Researcher: The surface this binder covers on hemerythrin is made of helices and neighbouring loops. The binder is a helical miniprotein of 71 residues.

The target sequence is: MVNYAVPEPYRWETSFMVFYERLDDEHKGLFQSLFSIGTNRDSKAALKKCQDLMVGHFNYEQGIMSRANYSGFKEHKEIHDGFIAHLSKLTTPVSDEEVFYCKNWLAQHIKNIDFAYRGKL

The starting binder is: DEPIDPAALSPAERRRFRRWIRRMARAYREQAREAGVALSRRGFLDYLRLSARYSAEGARFYRAYLRQLRQ

Folding the sequences together gives this model.
């Protein structure tokens, strides 16, 4: 595992590209949702939207991996399930520590885990 | 850490500090627009504080900004 830089400002950059149009678009939305909970830490609606977008994205991404018979699918899904379990326990106000954790998690996940499926789906 | 008096910054540091604030304010406004989030001083301060955790220079400039607001 490499410890990649978290972008400052926190925004999707082309260095995060996985080269699947919808997945890249969904990743952009995830960055936006983490921005929202970071700047609206009391908002239950922002937290709920972030949770829903992560679940929806992970389900879509896993569907593509499954249909392609991607060999890393099982391990990748386990990672997703762990993060969803973590997100489900968050409450408002979302602490700075939790916002930082989630922002770092997404950046590391894309570059360390998602990058493995590039060209294989 | 504690606020840092902006006057303690060197001239070169003050120029980088001003550029950093402008860049961060622009990024905050653009991302808020994209996300449908209303702009607020509190939201911008949260944005800066969280961003500052990723670099020593950002942390230093955030603390300078806090001191500037007290003036």
């Amino acid at each position: 595992m490499v410890n990649y830089a978290v972008p400052e400002p926190y925004r999707w950059e082309t260095s995060f590209m996985v080269f699947y149009e919808r997945l890249d678009d969904e990743h952009k939305g995830l960055f936006q949702s983490l921005f929202s909970i970071g700047t609206n830490r009391d908002s239950k609606a922002a937290l709920k939207k972030c949770q829903d977008l992560m679940v929806g994205h992970f389900n879509y991404e896993q569907g593509i991996m499954s249909r392609a018979n991607y060999s890393g699918f099982k391990e990748h899904k386990e990672i997703h399930d762990g993060f969803i379990a973590h997100l489900s326990k968050l409450t408002t106000p979302v602490s700075d520590e939790e916002v930082f954790y989630c922002k770092n998690w997404l950046a590391q996940h894309i570059k360390n885990i998602d990058f493995a499926y590039r060209g294989k789906l | 850490d504690e606020p840092i008096d902006p006057a303690a910054l060197s001239p070169a540091e003050r120029r980088r500090f001003r550029r950093w604030i402008r860049r961060m304010a622009r990024a905050y406004r653009e991302q808020a627009r994209e996300a449908g989030v209303a702009l607020s001083r509190r939201g911008f301060l949260d944005y800066l504080r969280l961003s500052a955790r990723y670099s020593a220079e950002g942390a230093r400039f955030y603390r300078a900004y806090l001191r500037q607001l007290r003036q």

Modeller: All the structures and binding changes here are computed, with none measured at the bench. Substitutions are always in the binder, and each variant is compared with the template, meaning the best design so far.

Researcher: G43 grazes target T39, and R53 rests against target F100. Is binding better after G43->L + R53->N, or not?

Modeller: Not. It's predicted to be far worse, so the template stays. The variant has no reliable placement on the target. Crowding at position 43 or lost packing at 53 could be responsible.

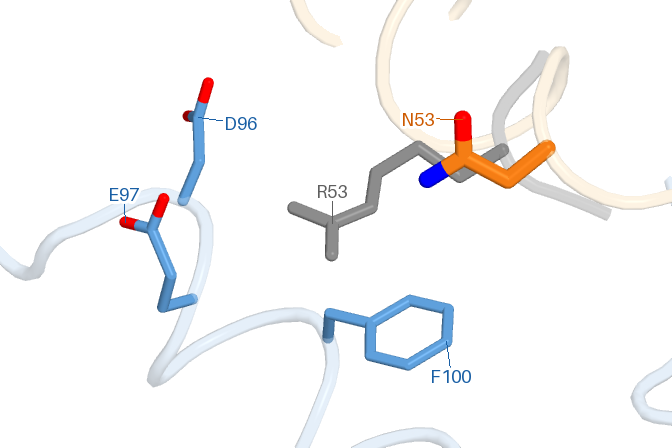
R53->N near target D96, E97 and F100, overlaid on the template's pose, with the old side chain gray, the new one orange and target residues blue. Each close-up shows one of several predicted models, with close polar atoms joined by dashes; the text goes by what most predictions agree on, which may be fewer bonds.

Researcher: R42 forms a salt bridge with target D42, while A52 just reaches target E8. Would R42->Y + A52->N hurt how this binder sticks?

Modeller: Yes, it's predicted to hurt badly, and no convincing complex emerges. Tyrosine cannot supply the positive charge that pairs with target D42, though the asparagine may share the blame.

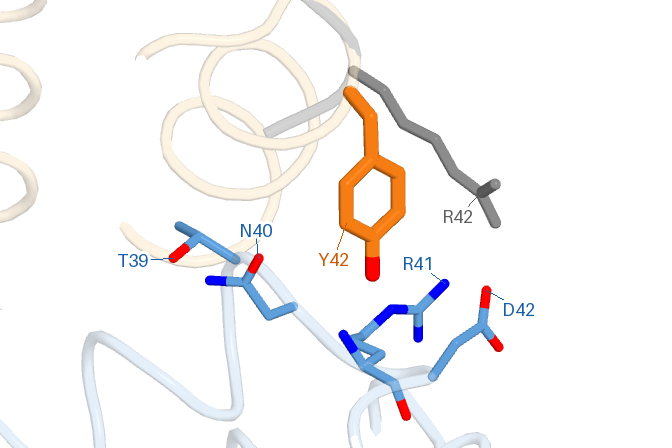
R42->Y overlaid on the template's pose, beside target T39, N40, R41 and D42.

Researcher: M24 lies against target E8, E34 brushes target Q32, and Y54 contacts target V6 and F100. Does M24->L + E34->S + Y54->E leave binding unchanged?

Modeller: No, predicted binding goes down, and the binder's position becomes uncertain. One plausible cost is exchanging an aromatic ring for a charge beside two hydrophobic target residues.

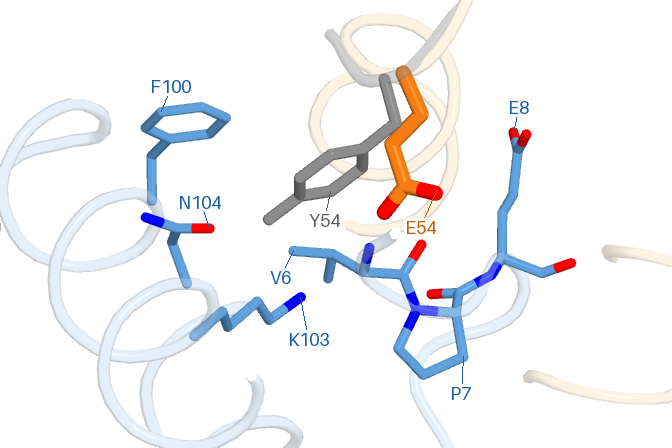
Y54->E overlaid on the template's pose, near target V6, E8, F100 and N104.

Researcher: Q31 sits against target R11 and F35, and R42 pairs with target D42. Is binding better after Q31->F + R42->K, or not?

Modeller: Not. The prediction is much worse, with no dependable pose to inspect. Phenylalanine may be too bulky for the glutamine's place, and lysine keeps arginine's charge but has less reach. Their effects can't be separated.

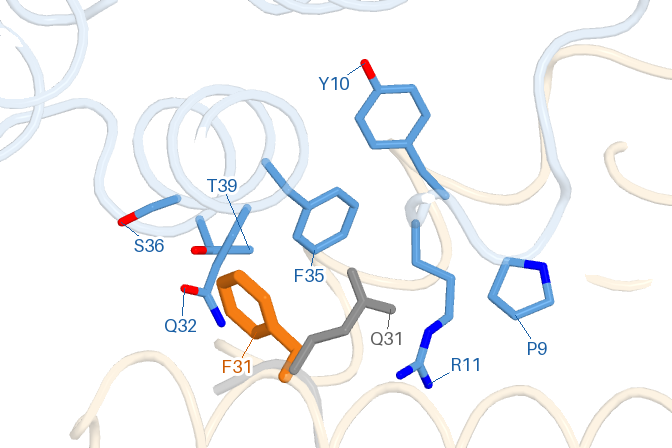
Q31->F with target P9, Y10, R11, Q32 and F35.

Researcher: Y28 covers target F35 and T39, and A32 meets that same phenylalanine. Would Y28->S + A32->F hurt binding?

Modeller: Yes, a large loss is expected, and the binder finds no clear seat. Removing one ring and adding another a helical turn away may leave a hollow in one place and a clash in the other.

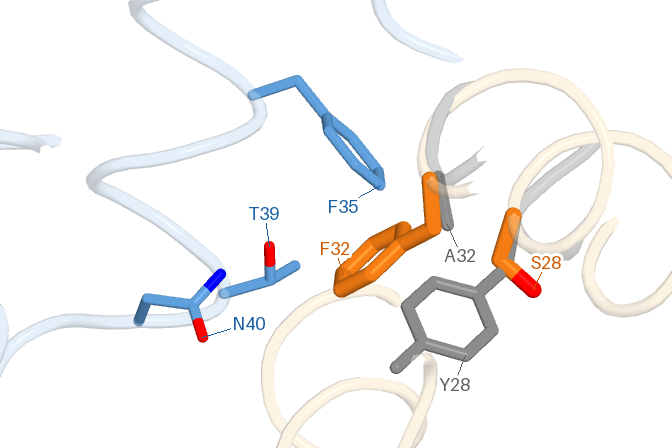
Y28->S + A32->F overlaid on the template's pose, with target F35, T39 and N40.

Researcher: E34 only skims target Q32, and the binder's R41, in its second helix, has no lasting target contact. Does E34->L + R41->L leave binding unchanged?

Modeller: No, predicted binding goes up, and this becomes the template. L34 packs against target Q32, while L41 still has no steady partner. Elsewhere, binder Y47 gains a hydrogen bond to the backbone of target Y10, and binder R53 a salt bridge to target E97, though some packing is lost. The interface may settle differently, but neither substitution can be credited alone.

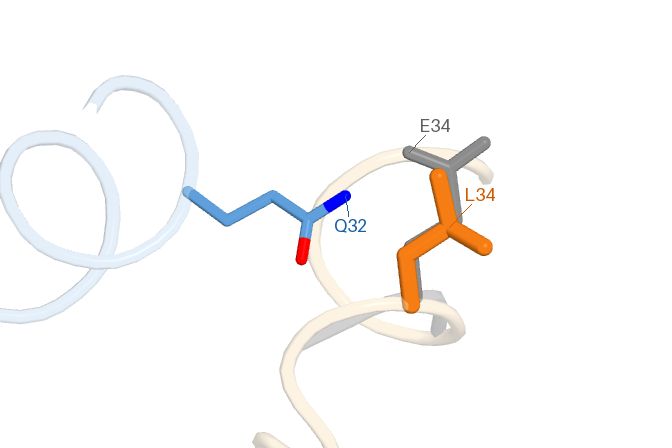
E34->L beside target Q32.

Researcher: L34 now leans on target Q32. Y54 contacts target V6 and F100 and hydrogen-bonds to the latter's backbone. Is binding better after L34->E + Y54->V, or not?

Modeller: Not better; it's predicted to be about the same, so the template is kept. E34 hardly reaches target Q32, and V54 meets target V6 and E8. A smaller hydrophobic residue may suffice at 54, or the two changes may offset each other.

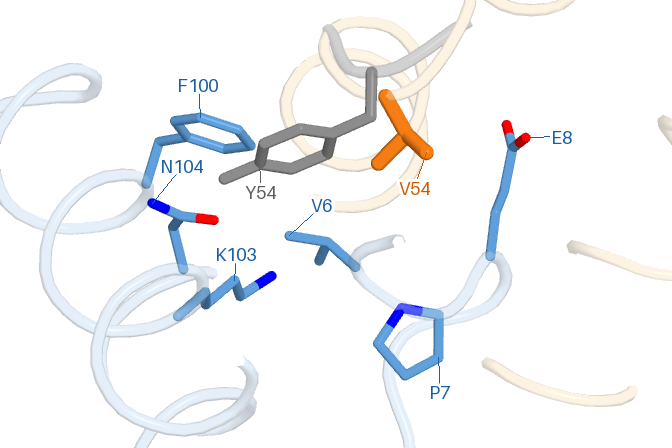
Y54->V among target V6, E8, F100 and N104.

Researcher: In the first helix, M24 rests on target P9 and A35 on target F35. Would M24->F + A35->N hurt how the binder sticks?

Modeller: Yes, it's predicted to hurt a great deal. F24 touches target E8 and P9, and N35 adds a hydrogen bond to target S36. However, binder W20 loses its hydrogen bond to target E8, and binder A32 leaves target F35. The larger ring may displace its neighbours, though the contacts don't establish that.

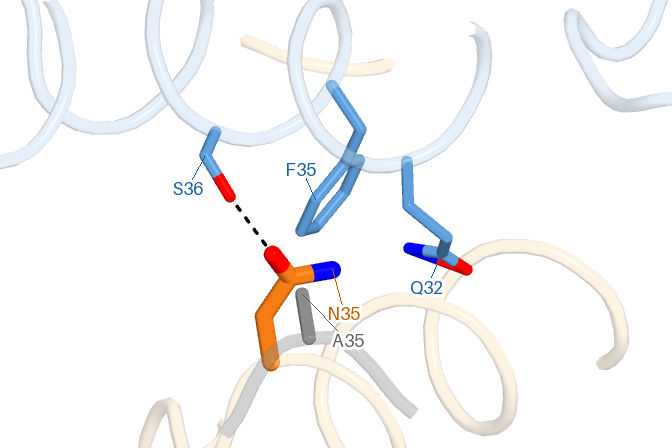
A35->N with target Q32, F35 and S36.

Researcher: L34 contacts target Q32, the loop residue V37 grazes target S36 and N40, and L50 lies against target G38, D96, V99 and F100. Does L34->E + V37->L + L50->G leave binding unchanged?

Modeller: No, modelled binding rises sharply, and all three are carried forward. E34 now forms a salt bridge with target R11, L37 packs against target S36 and N40, and binder R23 pairs with target E8. G50 scarcely touches target F100. Losing so much packing would usually be costly, but removing the bulk may let the other side chains seat better.

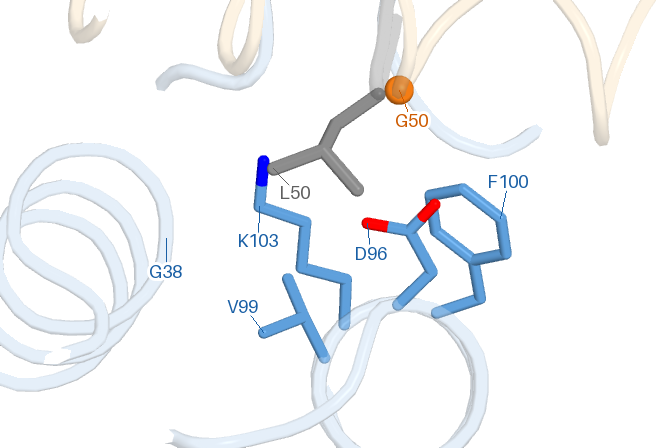
L50->G facing target G38, D96, V99, F100 and K103.

Researcher: L37 covers target S36 and N40, and R42 pairs with target D42. R49 pairs with target D96, close to the like charge of target R41. Is binding better after L37->I + R42->I + R49->S, or not?

Modeller: Not. It's computed to be far worse. I37 keeps the same partners, but I42 has no stable contact and S49 only brushes target D96. Losing those arginine salt bridges is the likely cost, even with new ones forming elsewhere.

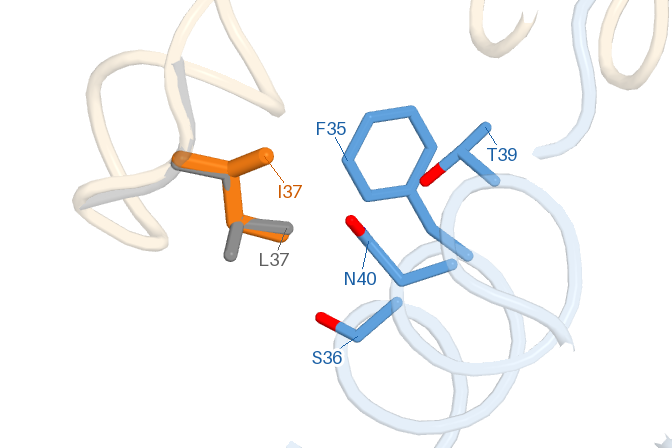
L37->I beside target F35, S36, T39 and N40.

Researcher: E30 makes a salt bridge with target R11, and L37 sits over target S36 and N40. Would E30->V + L37->G hurt binding?

Modeller: Yes, severely, according to the prediction. V30 hardly meets target R11, and G37 makes no lasting contact. The binder probably suffers from giving up a charge pair and loop packing together, and glycine may also loosen the loop.

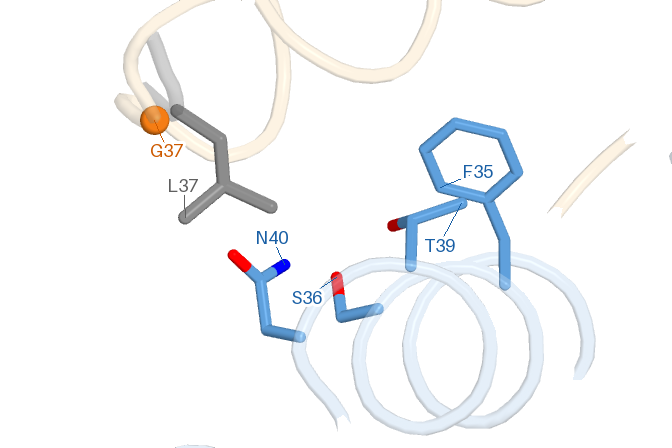
L37->G with target F35, S36, T39 and N40.

Researcher: A27 fits against target P9, R49 pairs with target D96, and R53 lies along target F100. Does A27->L + R49->D + R53->V leave binding unchanged?

Modeller: No, predicted binding falls steeply. The binder adopts a different pose, with L27 against target E97 and Y101, and both D49 and V53 disengaged. In the original pose, leucine might crowd target P9, and aspartate would probably repel target D96.

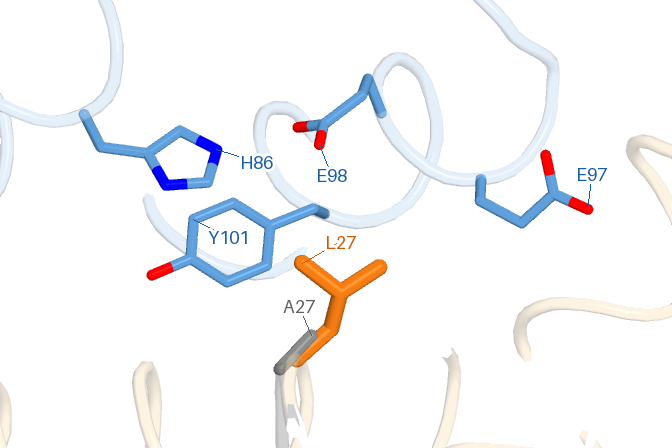
A27->L near target H86, E97, E98 and Y101, with the template overlaid on the variant's pose.

Researcher: E30 and E34 both pair with target R11, while L37 contacts target S36 and N40. Is binding better after E30->S + E34->D + L37->P, or not?

Modeller: Not. It's expected to be much worse. Neither S30 nor D34 holds a target contact, and P37 only skims target F35 and N40. Aspartate keeps the charge but is shorter, which suggests that reach matters too. Proline may also bend the loop unfavorably.

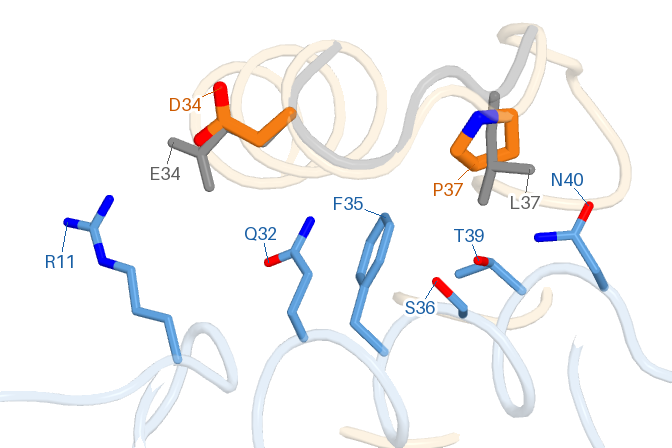
E34->D + L37->P near target R11, Q32, F35, S36 and N40.

Researcher: Q31 nestles among target R11, Q32 and F35, hydrogen-bonding to target Q32 and the backbone of target Y10. E34 pairs with target R11. Would Q31->M + E34->H hurt how the binder sticks?

Modeller: Yes, it's predicted to hurt. M31 preserves the packing without the hydrogen bonds, and H34 rests on target Q32 with no salt bridge. Filling this space apparently doesn't replace the polar interactions.

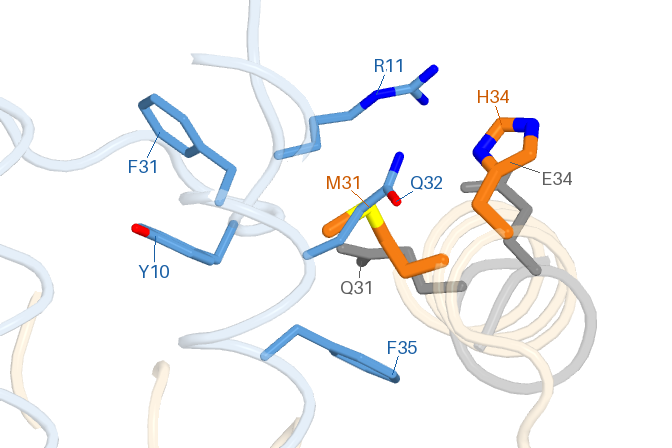
Q31->M + E34->H with target Y10, R11, F31, Q32 and F35.

Researcher: W20 hydrogen-bonds to target E8, M24 contacts target E8 and P9, and Y28 covers target F35 and T39. Does W20->F + M24->Y + Y28->F leave binding unchanged?

Modeller: No, computed binding goes down. Y24 and F28 keep the same partners, but F20 loses contact, and binder R23 lets go of target E8 and P9. Phenylalanine lacks tryptophan's ring NH, so a poorer hold on target E8 is a reasonable explanation.

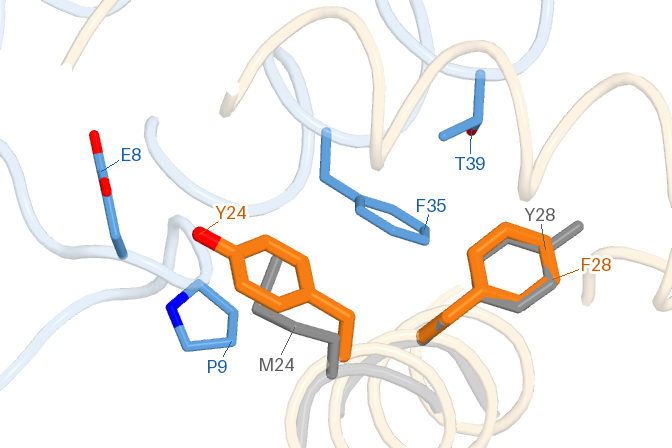
M24->Y + Y28->F beside target E8, P9, F35 and T39.

Researcher: E34 has its salt bridge to target R11, and Y47 sits among target P9, F35 and T39. Is binding better after E34->K + Y47->W, or not?

Modeller: Not. The prediction is far worse and offers no trustworthy arrangement of the pair. Lysine would bring a positive charge toward target R11, and tryptophan may not fit the tyrosine's space.

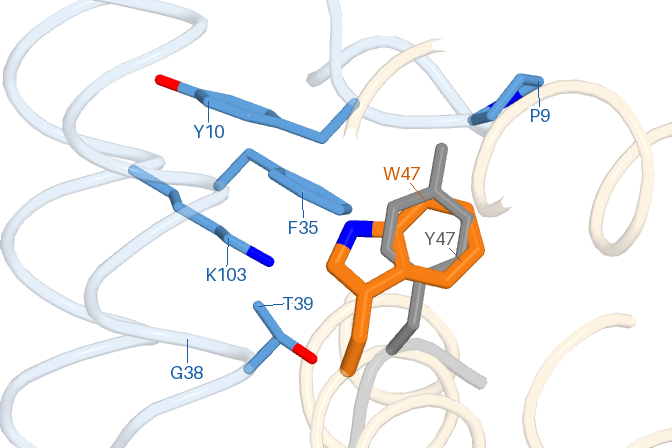
Y47->W among target P9, Y10, F35, G38 and T39.

Researcher: A35 lightly touches target Q32 and S36, and L37 lies against target S36 and N40. Would A35->N + L37->E hurt binding?

Modeller: No, it's predicted to help, actually, and this becomes the template. N35 hydrogen-bonds to the side chain and backbone of target Q32, and E37 to target S36 and N40. Binder Y47 also regains its bond to the backbone of target Y10. Polar side chains seem to suit this polar patch. The earlier loss with A35->N may therefore reflect its partner M24->F or the different template.

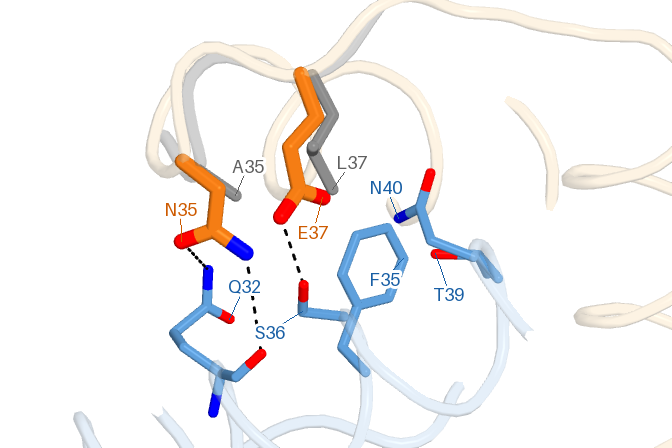
A35->N + L37->E with target Q32, F35, S36, T39 and N40.

Researcher: E37 hydrogen-bonds to target S36 and N40, and D46 rests against target R41. Does E37->L + D46->L leave binding unchanged?

Modeller: Yes, predicted binding is about the same, so the template stands. L37 packs against target S36 and N40, L46 meets target T39 and R41, and binder N35 switches its hydrogen bonding to target S36. Packing may substitute for hydrogen bonds at 37, unless L46 is masking a loss.

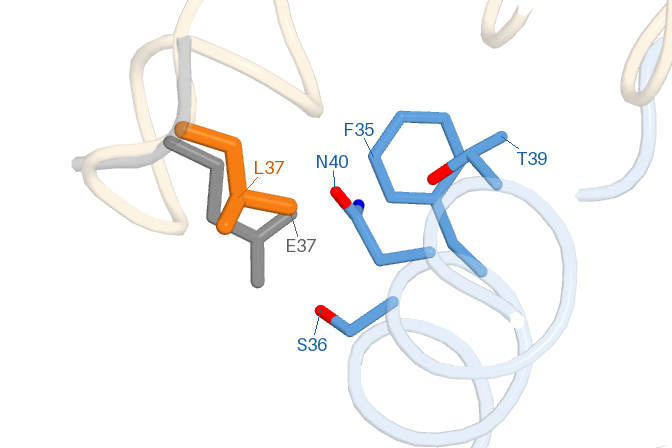
E37->L beside target F35, S36, T39 and N40.

Researcher: Which design comes out best overall?

Modeller: The one carrying A35->N + V37->E + R41->L + L50->G relative to the start, with position 34 back at glutamate. Its interface is modelled with confidence, and its predicted binding is far better than the starting binder's.

Its sequence is: DEPIDPAALSPAERRRFRRWIRRMARAYREQARENGEALSLRGFLDYLRGSARYSAEGARFYRAYLRQLRQ

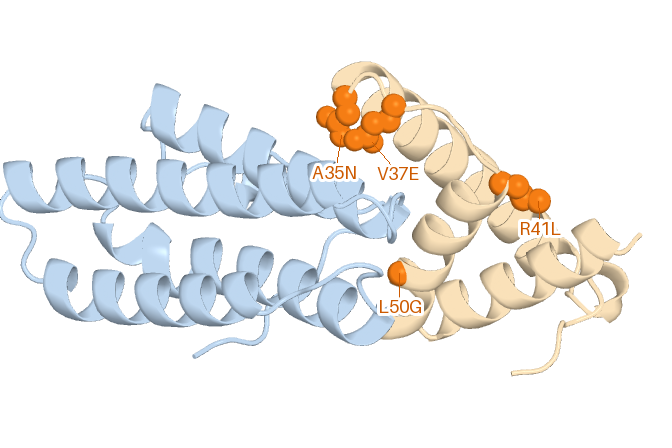
The whole final complex, with the target pale blue, the binder pale orange and the side chains that differ from the start as orange spheres.

Researcher: What does this target want from a binder, then?

Modeller: The predictions favor a closely fitted centre over target P9, F35 and T39, supplied by the binder's aromatic Y28 and Y47, flexible M24, and small A27 and A32. Binder R53 and Y54 cover target F100, while position 50 can be as small as glycine.

Around that centre, they favor matched charges and hydrogen bonds. Long acidic side chains at binder positions 30 and 34 meet target R11, and arginines at 42 and 49 meet target D42 and D96. Binder W20 donates a hydrogen bond to target E8, binder Q31 bonds to the backbone of target Y10, and binder N35 to target Q32. At loop position 37, either glutamate or leucine can engage target S36 and N40.

The predictions argue against adding bulk at the centre, removing or reversing the paired charges, placing an acid at 54, and putting glycine or proline at 37. Since every variant combines substitutions, each of these preferences remains an inference about its position.